Design review of an antibody Fv against a Pseudovibrio YdaS/YdaT antitoxin

The target was the YdaS/YdaT antitoxin of a Pseudovibrio toxin-antitoxin system.

Target sequence: MLRVMTDAKQVLQSLGREAVKSALGVKQSAIYAAEGKGVFPAAWFDALDNMGASQGVSVPRTLFNWKHASEDGEERRDDTPL

Starting Fv, numbered sequentially along each chain: VH: DVQLQESGPSLVKPSQTLSLTCSVTGDISTISLWSWIRKFPGNRLEYMGYVNNSGNPVYNPSLKSRISITRDTSKNQYYLDLNSVTTEDTATYYCANGDLEYWGQGTLVTVSA VL: DIVLTQSPATLSVTPGNSVSLSCRASQSVASFLHWYQQKSHESPRLLIKYATQRLSGIPSRFSGSGSGTDFTLSINSVETEDFGMYFCQQDLIEPDTFGGGTKLEIK

Predicted structure:
């Protein structure tokens, strides 16, 4: 049964900050910044979702800064991490 | 244990590209970030940037238009290219892991006409 | 860029005495502040990470303290092998930056 996490801090505590750093290939400061903002870059979703699945943890999609589709029929993306 | 060693030319002319190699031996399984640092005359240190195991770099903005850090996964080597050098780029260049715990010995590169 | 200001620039000490080296950041770096020693003709050596965490193999006479903007490296009972340059470095806010160093020399 998957444990569902409610905020970015809980996700990082459950998965382990060092493990997250290694899986993402980022510095500890990027992890610290995401925790402070309460939201992960959307680019991190696949890695965190996979780590969560292997540990029985559900990482909510609401914790990621997804882009929104434009009403004019073209999608725009922001690839810059938060 | 991890060991890093810089190699490349010690003298480069202005306007040329400075190219260095870092060769890494030992157990690298715990290393995910591959960094370059330089030390100018007068003991000023500058973090130049890193590349991660997926080949994604992060550069010091002061160097972004001139710097490239790349990795050859088949050789346990990673590289620094610094374009359009001037005498202000004269420094001792170090490679290091992401936590800056393991450093190469350093190589002095002099930029002189 | 975060400026790290180290003071004093040079510190003369008689072996056996204790010293404190200062590193001040231009804005908060939380605990993302690290201390290095560099002796002549050697590469930098990491002593203290995350303000207070001494690396394995570093003598217990070295200790670090502080958070935010004000950081201190303390060396209790300085030994002759401790003379050299000391640098602080932050890696919270890109780009990573280093302090200008403190030279520890024999009095």
């Amino acid at each position: 049964m998957l444990r569902v996490m409610t905020d970015a801090k809980q996700v990082l505590q459950s998965l382990g900050r060092e493990a997250v750093k290694s899986a993402l290939g980022v510095k500890q400061s990027a992890i610290y910044a995401a925790e402070g903002k309460g939201v992960f870059p959307a680019a991190w979703f696949d890695a965190l979702d996979n780590m969560g699945a292997s540990q029985g943890v559900s990482v909510p999609r609401t914790l990621f800064n997804w882009k929104h589709a434009s009403e004019d029929g073209e999608e725009r993306r922001d690839d810059t991490p938060l | 244990d991890v060991q890093l060693q810089e190699s490349g030319p010690s003298l480069v002319k202005p306007s040329q590209t400075l190219s260095l190699t870092c060769s890494v031996t030992g157990d690298i399984s715990t290393i995910s970030l591959w960094s370059w640092i330089r030390k100018f005359p007068g003991n000023r240190l500058e973090y130049m940037g890193y590349v991660n195991n997926s080949g994604n770099p992060v550069y010091n903005p002061s160097l972004k238009s001139r710097i490239s850090i790349t990795r050859d996964t088949s050789k346990n080597q990673y590289y620094l290219d610094l374009n359009s050098v001037t005498t202000e780029d004269t420094a001792t260049y170090y490679c290091a892991n992401g936590d800056l715990e393991y450093w190469g010995q350093g190589t002095l590169v002099t930029v002189s006409a | 860029d975060i400026v790290l200001t180290q003071s004093p620039a040079t510190l003369s000490v008689t072996p056996g005495n204790s010293v404190s080296l200062s590193c001040r950041a231009s804005q908060s770096v939380a605990s993302f502040l690290h201390w290095y020693q560099q002796k002549s003709h050697e590469s930098p050596r990491l002593l203290i990470k995350y303000a207070t965490q001494r690396l394995s193999g570093i003598p217990s006479r070295f200790s670090g303290s502080g958070s935010g903007t004000d950081f201190t490296l303390s060396i209790n009972s300085v030994e002759t092998e401790d003379f050299g340059m000391y640098f602080c470095q932050q890696d919270l806010i890109e780009p990573d930056t280093f302090g200008g160093g403190t030279k520890l020399e024999i009095k």

All structures and binding outcomes described here were predicted computationally rather than measured.

1. Light-chain L92→F replaced a CDR-L3 leucine that lay against target Y32. Predicted affinity was essentially unchanged, and the starting design remained the parent. The phenylalanine kept that contact, and its backbone hydrogen-bonded to target S29. Either hydrophobic side chain apparently served about equally well beside the target's ring.

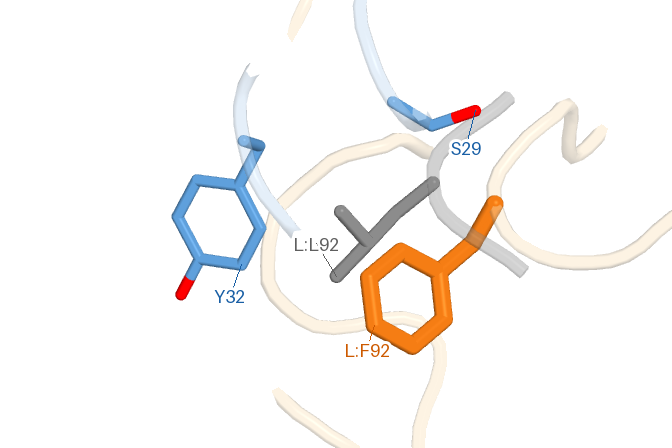
Light-chain L92→F near target S29 and Y32, with the old side chain gray, the new one orange and target residues blue. Each close-up shows one of several predicted models, with close polar atoms joined by dashes; a bond that most other predictions lack is treated as absent in the text.

2. Heavy-chain S32→Y + S54→K came with light-chain A30→R. Neither serine, in CDR-H1 and CDR-H2 respectively, had a steady target contact, while the CDR-L1 alanine touched target Y32. The variant outperformed the parent in silico and replaced it. In a shifted pose, the tyrosine covered target K21, S22 and G25, and the lysine grazed target A23 and L24. The arginine still met target Y32 but sat near the like-charged target R17. The tyrosine's added surface was a plausible source of the gain, though no swap was isolated.

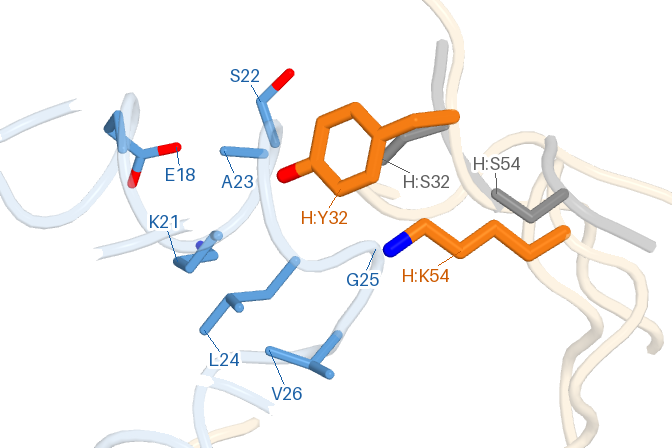
Heavy-chain S32→Y + S54→K beside target E18 and K21 through V26.

3. Heavy-chain L33→A was combined with light-chain L92→R + I93→K. The CDR-H1 leucine had rested on target G25, V26 and K27, and both light-chain residues on target Y32. Predicted affinity was far lower, and the parent stayed. No reliable pose emerged. Shrinking the leucine and turning two hydrophobic residues into cations could each have removed useful packing.

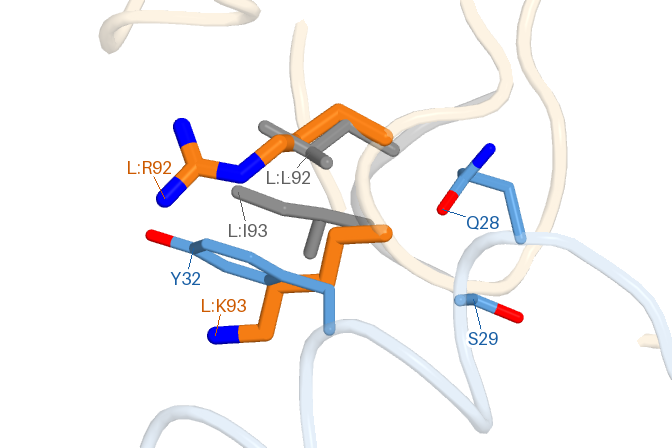
Light-chain L92→R + I93→K laid onto the parent's pose, with target Q28, S29 and Y32.

4. Light-chain Y50→F + Q53→E + L92→Y altered CDR-L2 and CDR-L3. Y50 had hydrogen-bonded to target E18, Q53 had no stable partner, and L92 had touched target Y32. Predicted affinity was higher, making this the new parent. The pose moved, placing light-chain F50 against target Q28, S29 and Y32, while the other two new residues made no lasting contact. Heavy-chain Y32 now hydrogen-bonded to target E18, and heavy-chain N53 to the backbone of target S22. Losing the light-chain Y50 hydroxyl may have favored this arrangement.

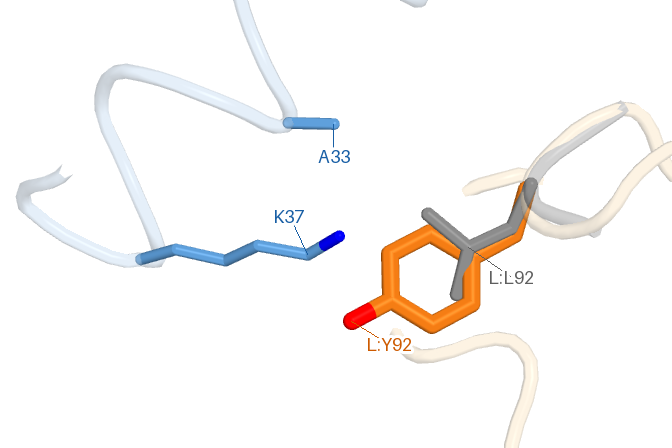
Light-chain L92→Y near target A33 and K37, with the old binder laid onto the new pose.

5. Heavy-chain Y32→V + L33→I + D99→G accompanied light-chain F32→L. On the heavy chain, Y32 had engaged target E18, K21 and S22, L33 had touched target V26 and K27, and D99 in CDR-H3 had brushed target K27 and Q28. Light-chain F32 had covered target S29, Y32 and A33. The variant underperformed badly in silico and was dropped. The pose shifted, and the valine reached only target S22, although the isoleucine and leucine still found packing. Light-chain D91 lost its salt bridge to target K27, which, with the missing E18 hydrogen bond, probably contributed.

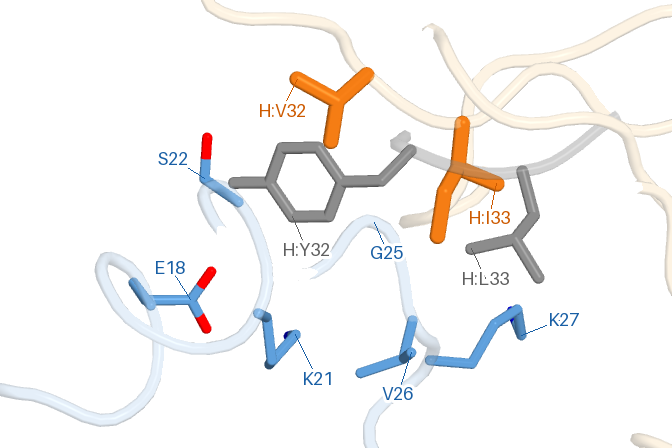
Heavy-chain Y32→V + L33→I beside target E18, K21, S22 and G25 through K27.

6. Heavy-chain L33→F + N53→R were joined by light-chain D91→T. The leucine had contacted target V26 and K27, and the asparagine the backbone of target S22. The CDR-L3 aspartate had formed a salt bridge with target K27 and a hydrogen bond with target S29. Predicted affinity was much lower, so the parent was kept. The complex could not be placed with confidence. Threonine could not replace the aspartate's charge, and the bulkier heavy-chain residues may have added crowding.

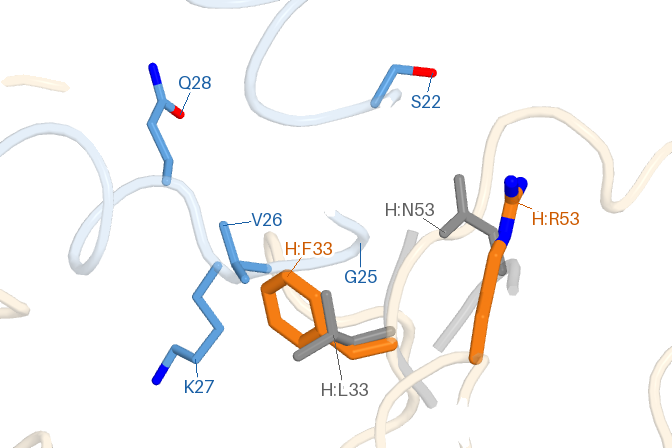
Heavy-chain L33→F + N53→R with target S22 and G25 through Q28.

7. Heavy-chain Y32→R was paired with light-chain D91→P + Y92→V. Heavy-chain Y32 had held target E18, K21 and S22, light-chain D91 had held target K27 and S29, and light-chain Y92 had no steady contact. This variant fell far below the parent in silico and was discarded. It gave no dependable pose. Polar anchors on both chains had been replaced together, and proline may also have distorted CDR-L3.

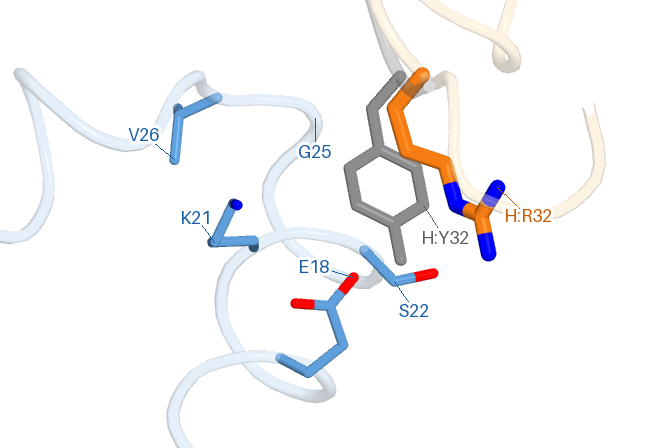
Heavy-chain Y32→R laid onto the parent's pose, with target E18, K21, S22, G25 and V26.

8. Light-chain D91→H alone replaced the aspartate that paired with target K27 and S29. Predicted affinity was far lower, and the parent stood. Again the model found no convincing pose. Histidine is larger and mostly neutral, so the result suggested a need for a compact acid beside the target lysine, consistent with the variants carrying threonine or proline here.

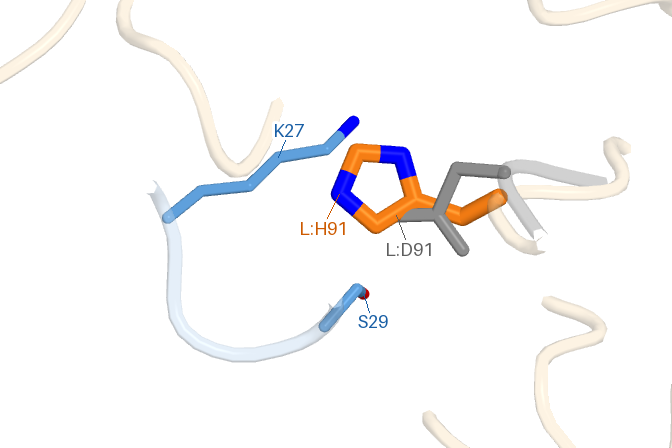
Light-chain D91→H laid onto the parent's pose, with target K27 and S29.

9. Heavy-chain P57→T changed a CDR-H2 residue that had no steady contact with the target. The variant outperformed the parent in silico and was carried forward. The threonine made no contact either, though heavy-chain L33 regained its touch on target G25. Direct contacts did not explain the gain; removing proline's backbone constraint may have let the loop settle differently.

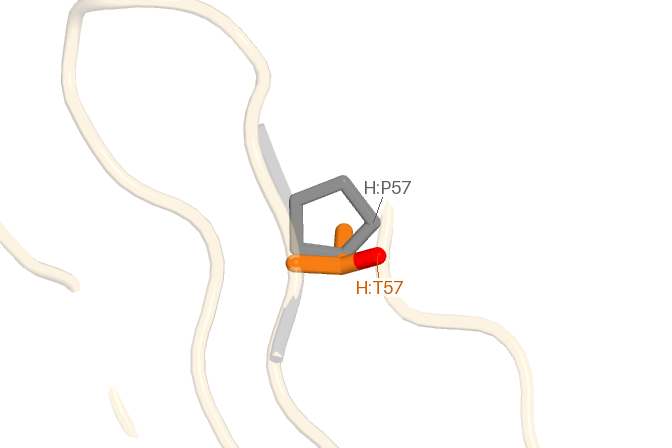
Heavy-chain P57→T, with no target residue close enough to be drawn.

10. Heavy-chain T30→Y + Y32→W + L33→M reworked CDR-H1. T30 had touched target E18, Y32 had engaged target E18, K21 and S22, and L33 had lain along target G25 through K27. Predicted affinity was sharply lower, leaving the parent in place. No trustworthy pose was obtained. The larger rings may have overfilled the space against the target helix, and tryptophan lacked the tyrosine's hydroxyl.

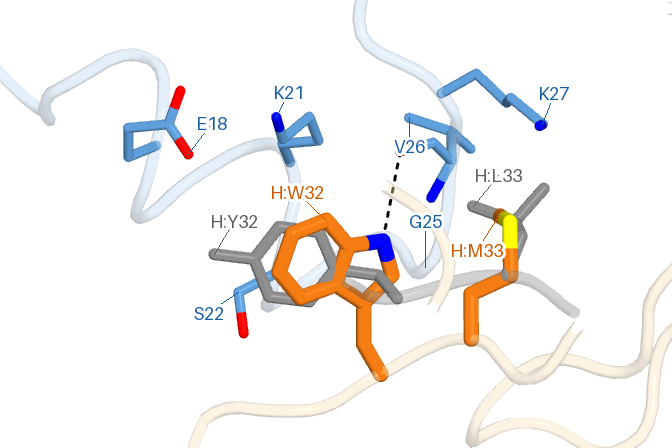
Heavy-chain Y32→W + L33→M with target E18, K21, S22 and G25 through K27.

11. Heavy-chain Y32→K singly replaced the ring that hydrogen-bonded to target E18 and lay across target K21 and S22. The variant underperformed in silico and was not kept. In the altered pose, the lysine touched only target S22 and formed no salt bridge with target E18. A new salt bridge from heavy-chain D99 to target K21 did not make up the loss. This helix face seemed to prefer a broad ring with a hydrogen-bonding tip over a flexible positive charge.

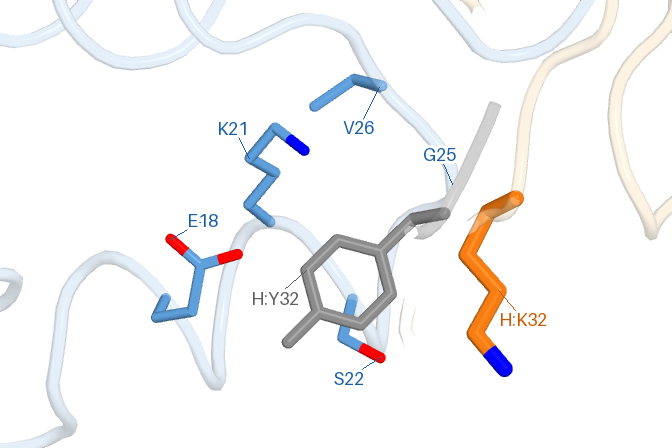
Heavy-chain Y32→K beside target E18, K21, S22, G25 and V26.

12. Heavy-chain T30→N + Y50→F came with light-chain F32→I + E94→Q. The threonine had touched target E18, the phenylalanine target S29, Y32 and A33, and both the CDR-H2 tyrosine and the CDR-L3 glutamate target L82. Predicted affinity was higher, and all four swaps entered the parent. Heavy-chain N30 stayed on target E18, and heavy-chain F50 reached target K27 as well as L82. Light-chain I32 kept target Y32 and A33, while light-chain Q94 skimmed target T80 through L82. Heavy-chain D99 gained a salt bridge to target K21, and light-chain framework K49 a hydrogen bond to target Q28. These bonds and the less polar surroundings of target L82 may have helped, but credit could not be assigned.

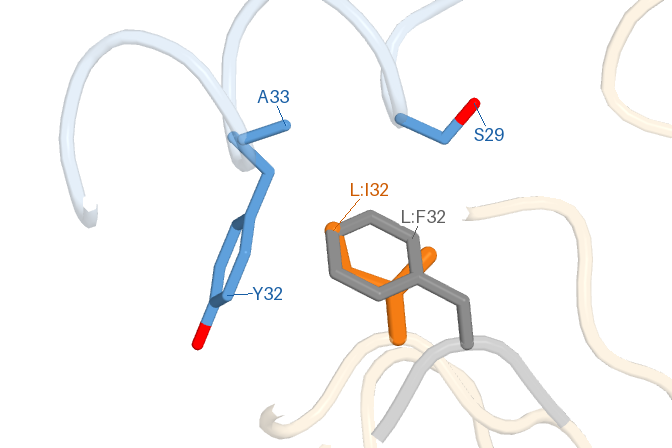
Light-chain F32→I beside target S29, Y32 and A33.

13. Heavy-chain L33→F + F50→G + V58→I were combined with light-chain E53→D. On the heavy chain, L33 had contacted target G25 through K27, F50 target K27 and L82, and V58 target L82. The light-chain glutamate had only grazed target Y32. The variant underperformed by a wide margin in silico and was set aside. Heavy-chain F33 met target L82 instead of the G25 loop, and the glycine touched nothing, while the isoleucine and aspartate kept their predecessors' contacts. Stripping the packing around target K27 was the likeliest cost.

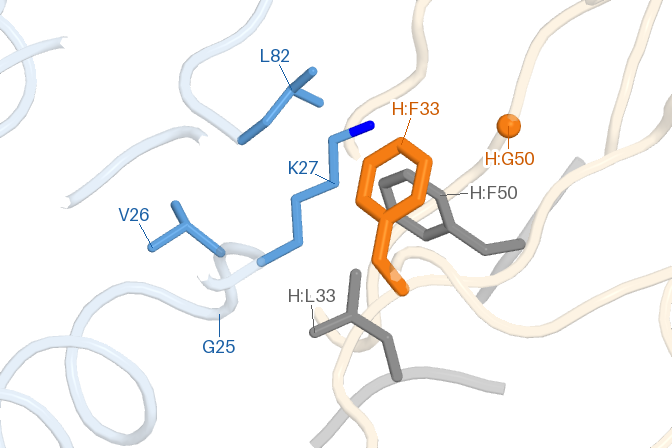
Heavy-chain L33→F + F50→G with target G25 through K27 and L82.

14. Heavy-chain L33→R + N53→W accompanied light-chain Y92→W. The leucine had covered target G25 through K27, the asparagine had bonded to the backbone of target S22, and the tyrosine now rested on target A33 and K37. Predicted affinity was far lower, and the parent was retained. The pose was too uncertain to interpret. Arginine would have brought a like charge toward target K27, and either tryptophan might have been too bulky.

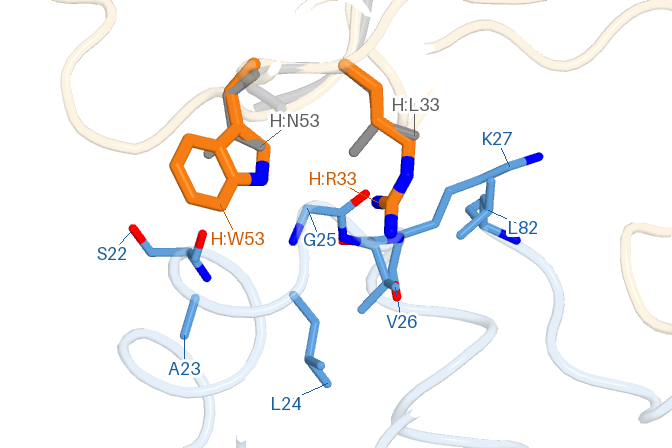
Heavy-chain L33→R + N53→W laid onto the parent's pose, with target S22 through K27 and L82.

15. Heavy-chain L33→I + E101→K were joined by light-chain R30→G. The leucine had lain on target G25 through K27, the CDR-H3 glutamate had brushed target Q28, and the arginine had brushed target G36 and K37. Predicted affinity was lower, so none was adopted. The isoleucine preserved the leucine's contacts, but the lysine and glycine made none, and light-chain K49 lost its hydrogen bond to target Q28. These modest changes did not point to a single cause.

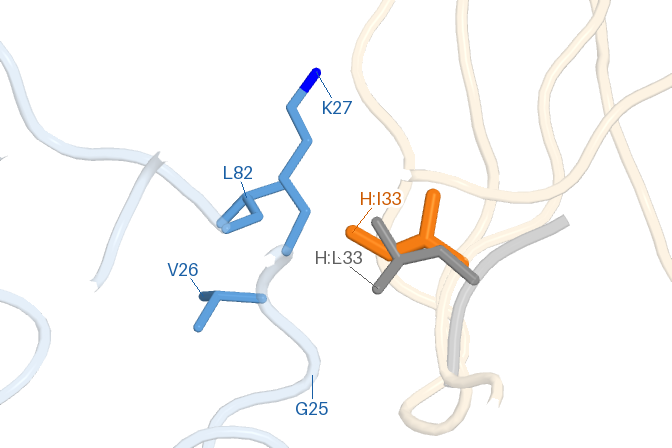
Heavy-chain L33→I beside target G25 through K27 and L82.

16. Heavy-chain Y32→S + G98→N came with light-chain F50→Y. The tyrosine had engaged target E18, K21 and S22, the CDR-H3 glycine had skimmed target K27, and the phenylalanine had covered target Q28, S29 and Y32. In silico the variant underperformed severely, and the parent stayed. The serine reached only target S22, the asparagine still skimmed target K27, and light-chain Y50 hydrogen-bonded to target Q28 but left target S29 and Y32. The shifted pose also put heavy-chain D99 near the like-charged target E18. Lost aromatic packing on both chains probably contributed.

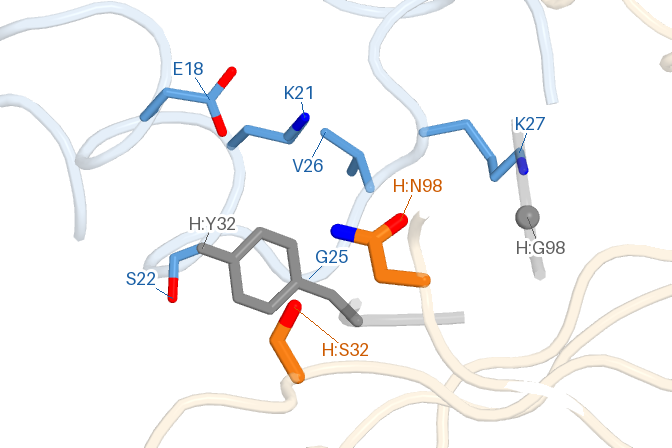
Heavy-chain Y32→S + G98→N with target E18, K21, S22 and G25 through K27.

17. Heavy-chain N30→R was paired with light-chain F50→Y + E53→A. The asparagine had touched target E18, the phenylalanine target Q28, S29 and Y32, and the glutamate, faintly, target Y32. Predicted affinity was much lower, and the swaps were dropped. Neither the arginine nor the alanine found a partner. Light-chain Y50 again bonded to target Q28 in a displaced pose, and heavy-chain N53 and K54 lost target S22 and L24. The recurrence suggested that the hydroxyl favored a poorer arrangement, although it was never tested alone.

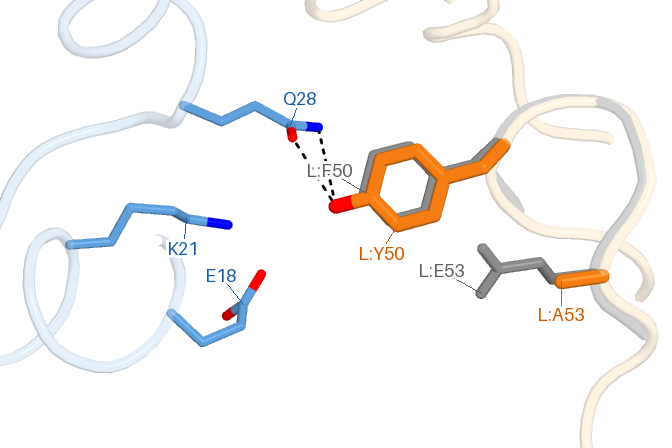
Light-chain F50→Y + E53→A with target E18, K21 and Q28, the old binder laid onto the new pose.

18. Heavy-chain Y32→T + K54→H were combined with light-chain F50→I + E53→I. Heavy-chain Y32 had held target E18, K21 and S22, and heavy-chain K54 had touched target L24. Light-chain F50 had covered target Q28, S29 and Y32, with light-chain E53 just reaching the last. The variant underperformed the parent in silico and was not kept. The histidine bonded to the backbone of target A23, and both isoleucines met target Y32, but the threonine touched only target S22. The new contacts apparently could not offset the loss of target E18 and K21 and of heavy-chain N53's backbone bond.

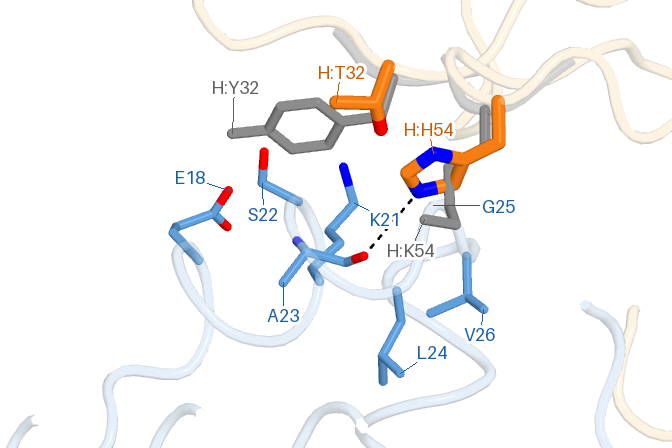
Heavy-chain Y32→T + K54→H beside target E18 and K21 through V26.

The best design was variant 12, which also carried the swaps from variants 2, 4 and 9. Its predicted affinity was far higher than the starting design's, and its interface was modelled with confidence.

Final Fv: VH: DVQLQESGPSLVKPSQTLSLTCSVTGDISNIYLWSWIRKFPGNRLEYMGFVNNKGNTVYNPSLKSRISITRDTSKNQYYLDLNSVTTEDTATYYCANGDLEYWGQGTLVTVSA VL: DIVLTQSPATLSVTPGNSVSLSCRASQSVRSILHWYQQKSHESPRLLIKFATERLSGIPSRFSGSGSGTDFTLSINSVETEDFGMYFCQQDYIQPDTFGGGTKLEIK

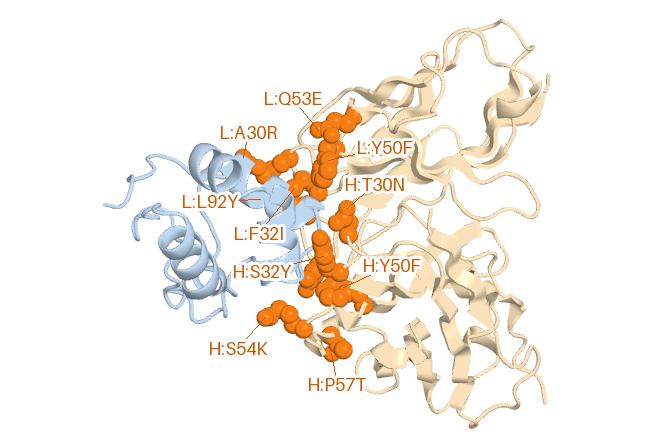
The final complex, with the target pale blue, the binder pale orange and side chains that differ from the start as orange spheres.

The predictions favored acidic residues around target K27, supplied by light-chain D91 and D96, and a tyrosine at heavy-chain 32 spanning target E18, K21 and S22. Single swaps directly supported light-chain D91 and heavy-chain Y32. They also favored threonine over proline at heavy-chain 57, away from the contacts.

The remaining preferences rested on combined swaps or modelled contacts. Leucine at heavy-chain 33 suited the target's G25 to K27 loop, and phenylalanine at heavy-chain 50 suited target K27 and L82. Phenylalanine at light-chain 50 and isoleucine at light-chain 32 gave nonpolar cover around target Y32. Heavy-chain N52 and N53 offered small polar groups to the target backbone, while heavy-chain D99 and light-chain K49 paired with target K21 and Q28 respectively.

The predictions argued against removing the acid at light-chain 91 or the tyrosine at heavy-chain 32 and, less conclusively, against changing the size or charge of heavy-chain L33, enlarging heavy-chain N53 or restoring the hydroxyl at light-chain 50.